Minibinder design against urease accessory protein UreE

The binder covers a helix of Paenibacillus azoreducens UreE, the loops at either end of that helix, a neighbouring strand and a loop near the C-terminus. The design is a helical minibinder of 69 residues. All structures and binding effects described here come from computational prediction, not from experiment.

Target sequence: MIIEEIIANIEHLDREEIGKRHIEKVYLESADLVKRIQRVTTDHGNEIGIRLKQQRDLVAGDVLYMDDKNMIIVDVHSDDLLVIRPRSLQEMGNIAHQLGNRHLPAQFERDEMLVQYDYLVEELLVQLHIPHAREERKVKQAFRHIGHSHG

Starting binder sequence: SSDEEAVRAIIRVLKRQGGFFDPAGALAALLRLAKRDGADRSVIRELREALSDLSDEAREALREVDRES

Predicted complex (target, then binder):
Amino acid sequence: MIIEEIIANIEHLDREEIGKRHIEKVYLESADLVKRIQRVTTDHGNEIGIRLKQQRDLVAGDVLYMDDKNMIIVDVHSDDLLVIRPRSLQEMGNIAHQLGNRHLPAQFERDEMLVQYDYLVEELLVQLHIPHAREERKVKQAFRHIGHSHG
Amino acid sequence: SSDEEAVRAIIRVLKRQGGFFDPAGALAALLRLAKRDGADRSVIRELREALSDLSDEAREALREVDRES
């Protein structure tokens, strides 16, 4: 089986459509979400090829396959993260500026900033007195580095 | 105000630093903080406009923030 297109994301499907189907998962490392061409094995032992025609990354919850009875969706293994919880706009501005200067990729879940664990970032957060915690957590999308633009 | 200055600085950073931040997520997080903390209406408006103008992804993030109210 070769998957060439993402059908939907589970976040945008009706609960009824999800509930009538058995869910089979492909577990990926978050770094592999950027791979548009890869061979993967589901949690049921099924091998599938992914060869996306679209120029996009995979995202957690992406539906690779769906029929009347079954769905195959993308899930991710947890990352070792720093979860940053700025208390104010000023704290957010400060850490965004500092991370930007260091070219460090970040994601957001609601009002939490997520970065991959790095002891130098942890030291910076301590110095800035910005609340944070180290957690294993699943991210929705890959951490994107600055590509060579231009481009 | 100091809140307006912070918001403008972040928007400037996001425009310059492109690709290694999640700009839609960052602006949505700022909007959530601003709303939680009762920031001035001008700050809220600026953040909403920045989200509206950024991308389709950012407009969806804005809708998510609105649904949380």

Each variant is built on, and compared with, the parent sequence, meaning the best design up to that point. Mutations are always in the binder.

Variant 1. L33I is predicted to be strongly beneficial. In the binder's second helix, Leu33 only grazes target Pro86, Ser88, Leu89 and Met92, whereas Ile33 packs against the last three. Branching closer to the backbone probably suits this largely nonpolar patch. Binder Ile10 also gains contact with target Leu89, and binder Val13 with target His97, though binder Asp3 loses its hydrogen bond to target Gln90. This variant becomes the parent sequence.

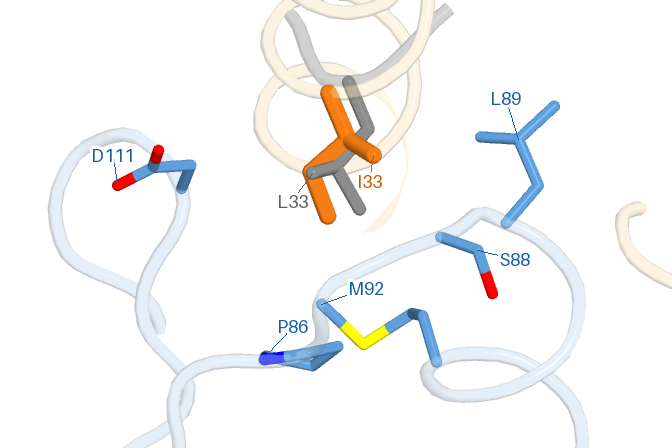
L33I beside target Ser88, Leu89 and Met92, with the old side chain in gray, the new one in orange and target residues in blue. In every panel, a dashed line is a polar contact in that particular model; the text counts only contacts that most of the models share.

Variant 2. With F20H/F21I/L30W/R36L, computed binding goes down sharply. In the binder's loop, His20 keeps the contacts of Phe20, but Ile21 holds only target Phe108, where Phe21 also reaches target Ala96, Leu99, Ala106 and Met113. Binder Trp30 adds contact with target Gly93, while binder Leu36 cannot form arginine's salt bridge to target Asp111. The binder shifts position, and any of these changes could contribute.

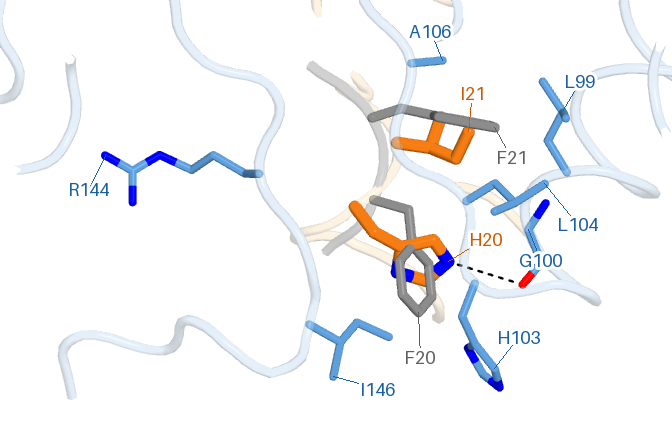
F21I and F20H near target Leu99, Gly100, His103 and Ala106.

Variant 3. L14K/A29E/R32Y/R36K is expected to be a much weaker binder. No reliable bound arrangement emerges, so only the parent's contacts can guide interpretation. There, binder Ala29 lies against target Asp111, which a glutamate might repel. The variant also removes binder Arg32 and Arg36, which hydrogen-bond to the target backbone, and puts a charge at the previously nonpolar binder position 14.

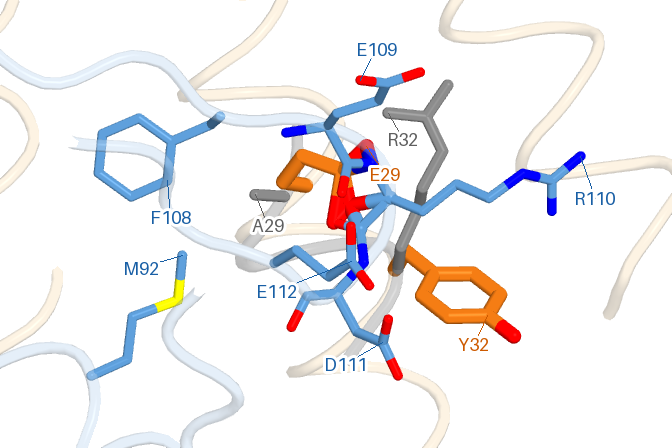
R32Y and A29E near target Phe108, Arg110 and Asp111.

Variant 4. R36I is predicted to be deleterious. Arg36, in the binder's second helix, forms a salt bridge with target Asp111 and hydrogen bonds to the backbone of target Pro86 and Arg87. Ile36 can do neither and merely brushes Asp111. Since this is the only mutation, it suggests that the site favors a long, positively charged hydrogen-bond donor over a nonpolar side chain.

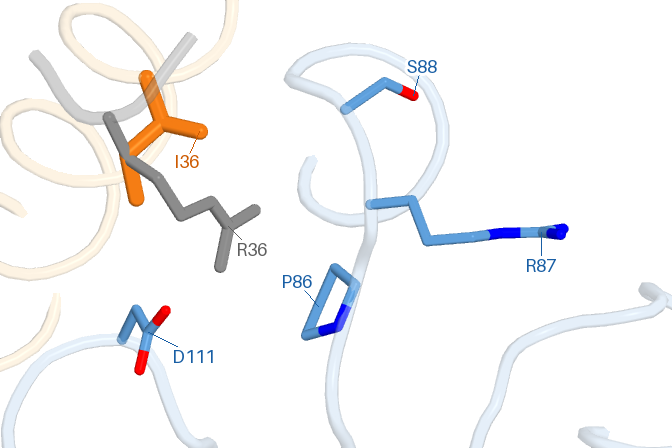
R36I beside target Pro86, Arg87 and Asp111.

Variant 5. V13N/D22Q/G25E/A26L is predicted to be neutral. Binder Glu25 packs against target Phe108 and hydrogen-bonds to its backbone, while binder Leu26 reaches target Met92 as well as Phe108. Binder Gln22, like the aspartate it replaces, makes only marginal contact. However, binder Asn13 loses valine's packing on target His97, and binder Arg32 loses its hydrogen bond to the backbone of target Arg110. Gains and losses may cancel, and the parent sequence stays.

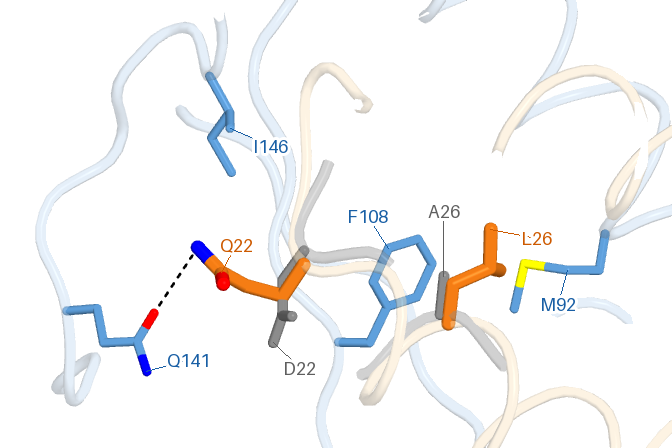
A26L and D22Q near target Met92, Phe108, Gln141 and Ile146.

Variant 6. Computed binding goes up with R16E/Q17F/D22N/D37E. In the binder's first helix, Gln17 rests on target Gly100 alone, whereas Phe17 also covers target His97 and Asn101. A flat ring plausibly suits the surface that a glycine leaves open. In the binder's second helix, Glu37 reaches further than aspartate, packing on target Ser88 and hydrogen-bonding to the backbone of target Leu89. Binder positions 16 and 22 have little or no target contact before or after. No mutation is tested alone, and all four pass into the new parent sequence.

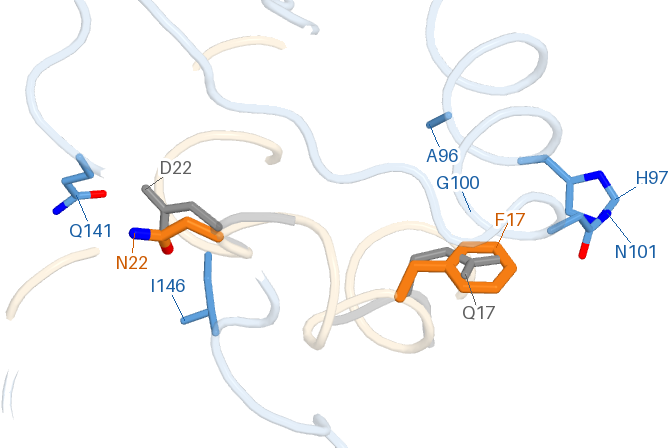
Q17F and D22N near target His97, Gly100, Asn101 and Ile146.

Variant 7. E16N/G19Y/F20M/A29D is predicted to be strongly deleterious. The complex cannot be modelled with confidence. In the parent, binder Gly19 and Phe20 make backbone hydrogen bonds with target Ile146 and Ala106, respectively, and the Phe20 ring lies against target His103 and His145. Replacing the flexible glycine may distort this loop, and binder Asp29 would place a negative charge beside target Asp111.

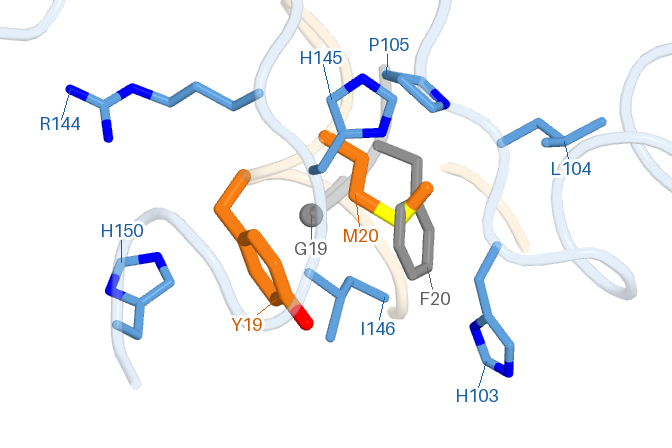
F20M and G19Y near target His103, His145 and Ile146.

Variant 8. L14E/N22S/G25A/L30F is expected to bind much more weakly. Binder Phe30 touches target Leu89 and Met92 just as leucine does, and binder positions 22 and 25 remain marginal. Binder Glu14 loses leucine's light contact with target Met92 and Ala96, and the first helix loses packing on target Leu89 and His97. Extra bulk at position 30 or charge at position 14 may unseat that helix, although its N-terminal end gains hydrogen bonds to target Gln90.

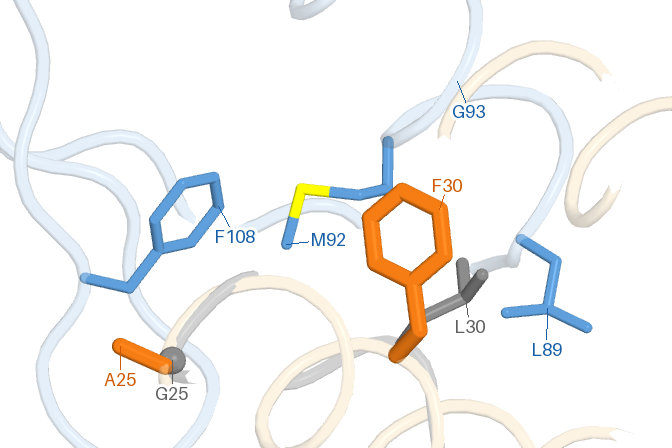
L30F and G25A near target Leu89, Met92 and Phe108.

Variant 9. For G25L/R32Y/A34S/E68K, computed binding falls steeply. The binder has no dependable placement. In the parent, binder Glu68 forms a salt bridge with target Arg110, so lysine could turn attraction into repulsion. The variant also removes binder Arg32, which bonds to the Arg110 backbone, and makes binder position 34 polar where alanine rests on target Leu89. These effects cannot be separated.

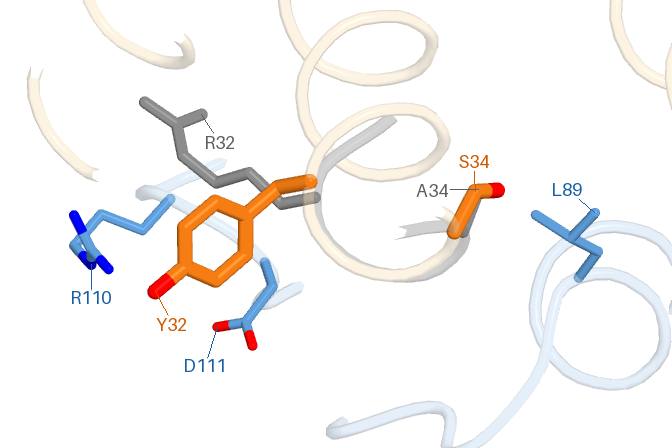
R32Y and A34S near target Leu89, Arg110 and Asp111, with the variant superimposed on the parent's pose.

Variant 10. F20L/F21M/A29V/R36Q is predicted to be highly deleterious. Its bound position is uncertain. Both of the binder's loop rings are gone, including Phe21, which in the parent spans target Ala96, Leu99, Gly100, Ala106 and Phe108. Flexible aliphatic chains may fill this space less well. Binder Gln36 also lacks the charge to pair with target Asp111, a loss that variant 4 suggests is costly.

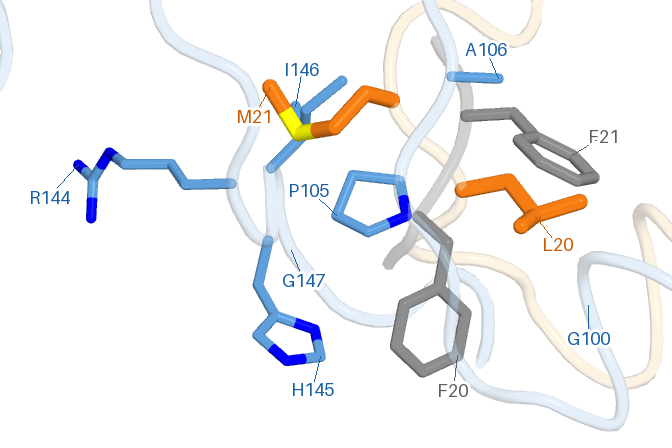
F21M and F20L near target Gly100, Ala106, His145 and Ile146, with the variant superimposed on the parent's pose.

Variant 11. G19A/R32K/E37D/V43I is expected to be a far weaker binder. Although every mutation is conservative, no convincing complex results. Alanine may restrict the loop backbone where binder Gly19 bonds to target Ile146. Binder Lys32 and Asp37 keep their charges but may fall short of the backbone of target Arg110 and Leu89, respectively. Binder Val43 has only a glancing contact with target Leu89 in the parent.

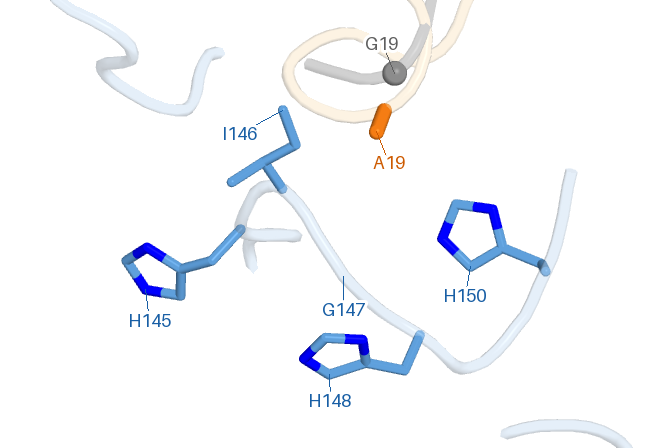
G19A beside target His145, Ile146 and Gly147.

Variant 12. Computed binding drops markedly with F20M/F21Y/A34V/E68A. There is no trustworthy model of the new contacts. Binder Tyr21 keeps a ring but would bring a hydroxyl into a mostly nonpolar site, and binder Met20 gives up the ring beside target His103 and His145. Binder Val34 might crowd target Leu89, while binder Ala68 cannot pair with target Arg110.

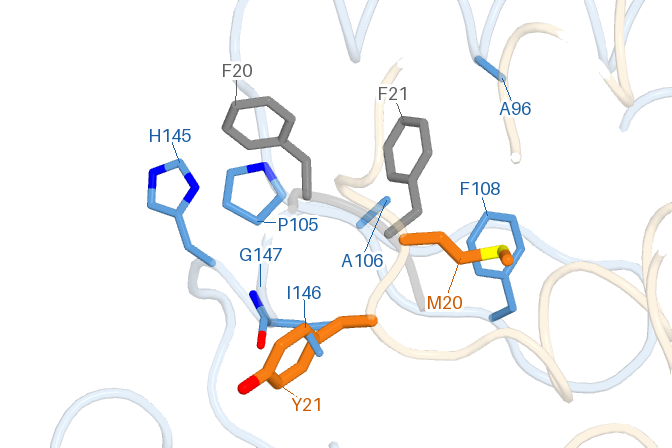
F21Y and F20M near target Ala96, Ala106, Phe108 and His145, with the variant superimposed on the parent's pose.

Variant 13. L30W is predicted to be strongly deleterious. In the binder's second helix, Trp30 keeps leucine's contacts with target Leu89 and Met92 and adds target Ala96. Yet binder Phe17, Phe21 and Glu37 lose their packing on target His97, Gly100 and Ser88, respectively. The large indole probably disturbs the fit around it. This single mutation suggests that bulk at position 30 also contributes to the results for variants 2 and 8.

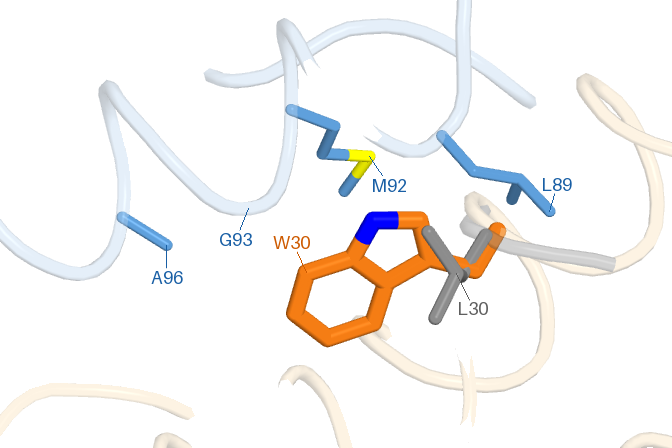
L30W beside target Leu89, Met92, Gly93 and Ala96.

Variant 14. F17M/F20V/F21L/A26L is expected to be a much weaker binder. Binder Met17 leaves target His97, Gly100 and Asn101. Binder Val20 packs on target Ile146 but loses the histidine contacts and the backbone bond to target Ala106, and binder Leu21 only skims target Ala106 and Phe108. Binder Leu26 adds contact with target Met92 and Ala96. Because A26L is tolerated in variant 5, losing the rings is the likelier cause.

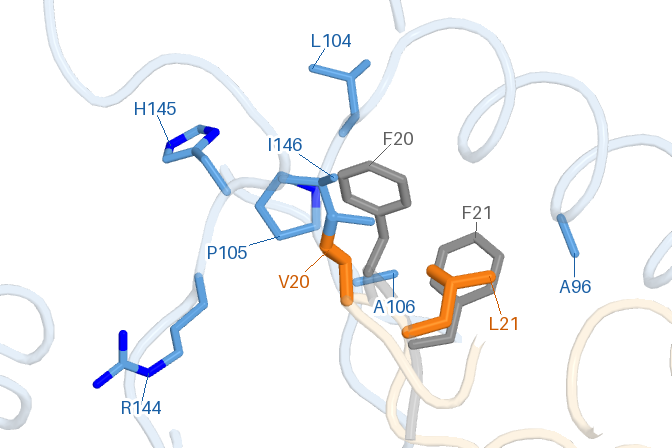
F21L and F20V near target Ala96, Ala106, His145 and Ile146.

Variant 15. With K15L/E16F/F21R/E37F, computed binding goes down substantially. The binder moves, and its Arg21 abandons the nonpolar site of Phe21 for a salt bridge with target Asp57. Binder Phe37 packs along target Pro86 to Leu89 but lacks glutamate's hydrogen bond. Binder positions 15 and 16 make little or no contact. The new interactions apparently do not replace those lost.

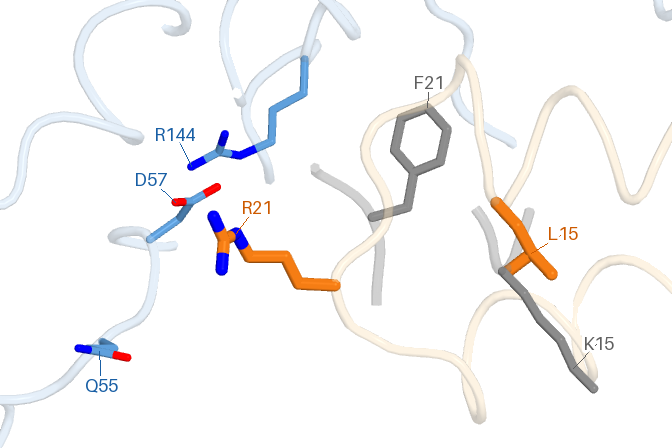
F21R and K15L with target Gln55, Asp57 and Arg144, and the parent binder superimposed on the variant's pose.

Variant 16. L14V/G19H/A29K/R36F is predicted to be severely deleterious. The prediction does not settle on a reliable complex. The variant replaces binder Gly19 at its backbone link to target Ile146 and removes the salt bridge between binder Arg36 and target Asp111. Binder Lys29 might seem a suitable partner for Asp111, but it does not rescue this combination, and its own effect is unknown.

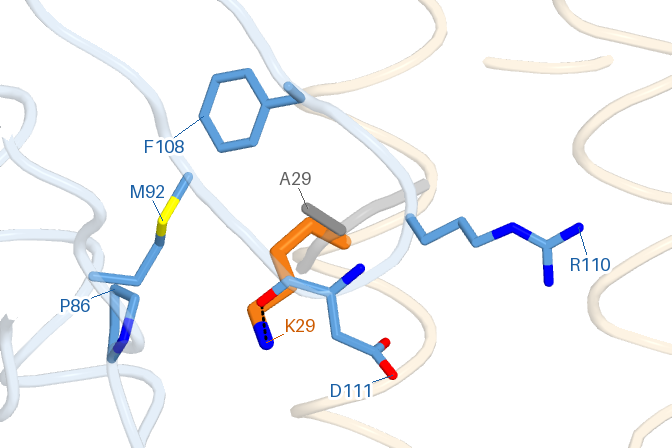
A29K near target Phe108, Arg110 and Asp111.

The best design overall is variant 6, which carries R16E/Q17F/D22N/L33I/D37E. It has a confidently modelled interface and is predicted to bind much more strongly than the starting design.

Final binder sequence: SSDEEAVRAIIRVLKEFGGFFNPAGALAALLRIAKREGADRSVIRELREALSDLSDEAREALREVDRES

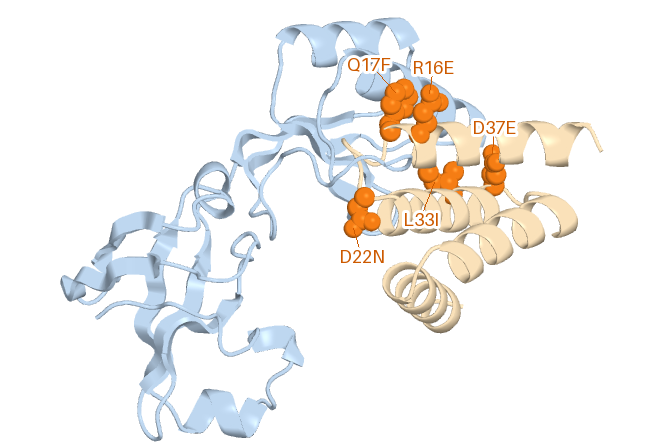
The final complex, with the target in pale blue, the binder in pale orange and side chains that differ from the start as orange spheres.

On this target, the predictions favor closely fitted nonpolar side chains around target Leu89 and Met92: isoleucine at binder position 33, and leucine rather than tryptophan at 30. They also favor arginine at binder position 36, facing target Asp111. These preferences have the clearest support, since each is tested by a single mutation.

The other preferences are inferred from combined mutations. The predictions favor phenylalanine at binder position 21 for the site between target Ala96 and Phe108, at 20 beside target His103 and His145, and at 17 over target Gly100. Glycine at binder position 19 appears to suit the backbone pairing with target Ile146. At the polar edge, binder Arg32 and Glu68 engage target Arg110, and binder Glu37 reaches the backbone of target Leu89. The changes to avoid, on these predictions, are replacing the loop's glycine or phenylalanines, adding aromatic bulk at position 30, losing the arginine at 36 and, more tentatively, placing an acid at 29 beside target Asp111.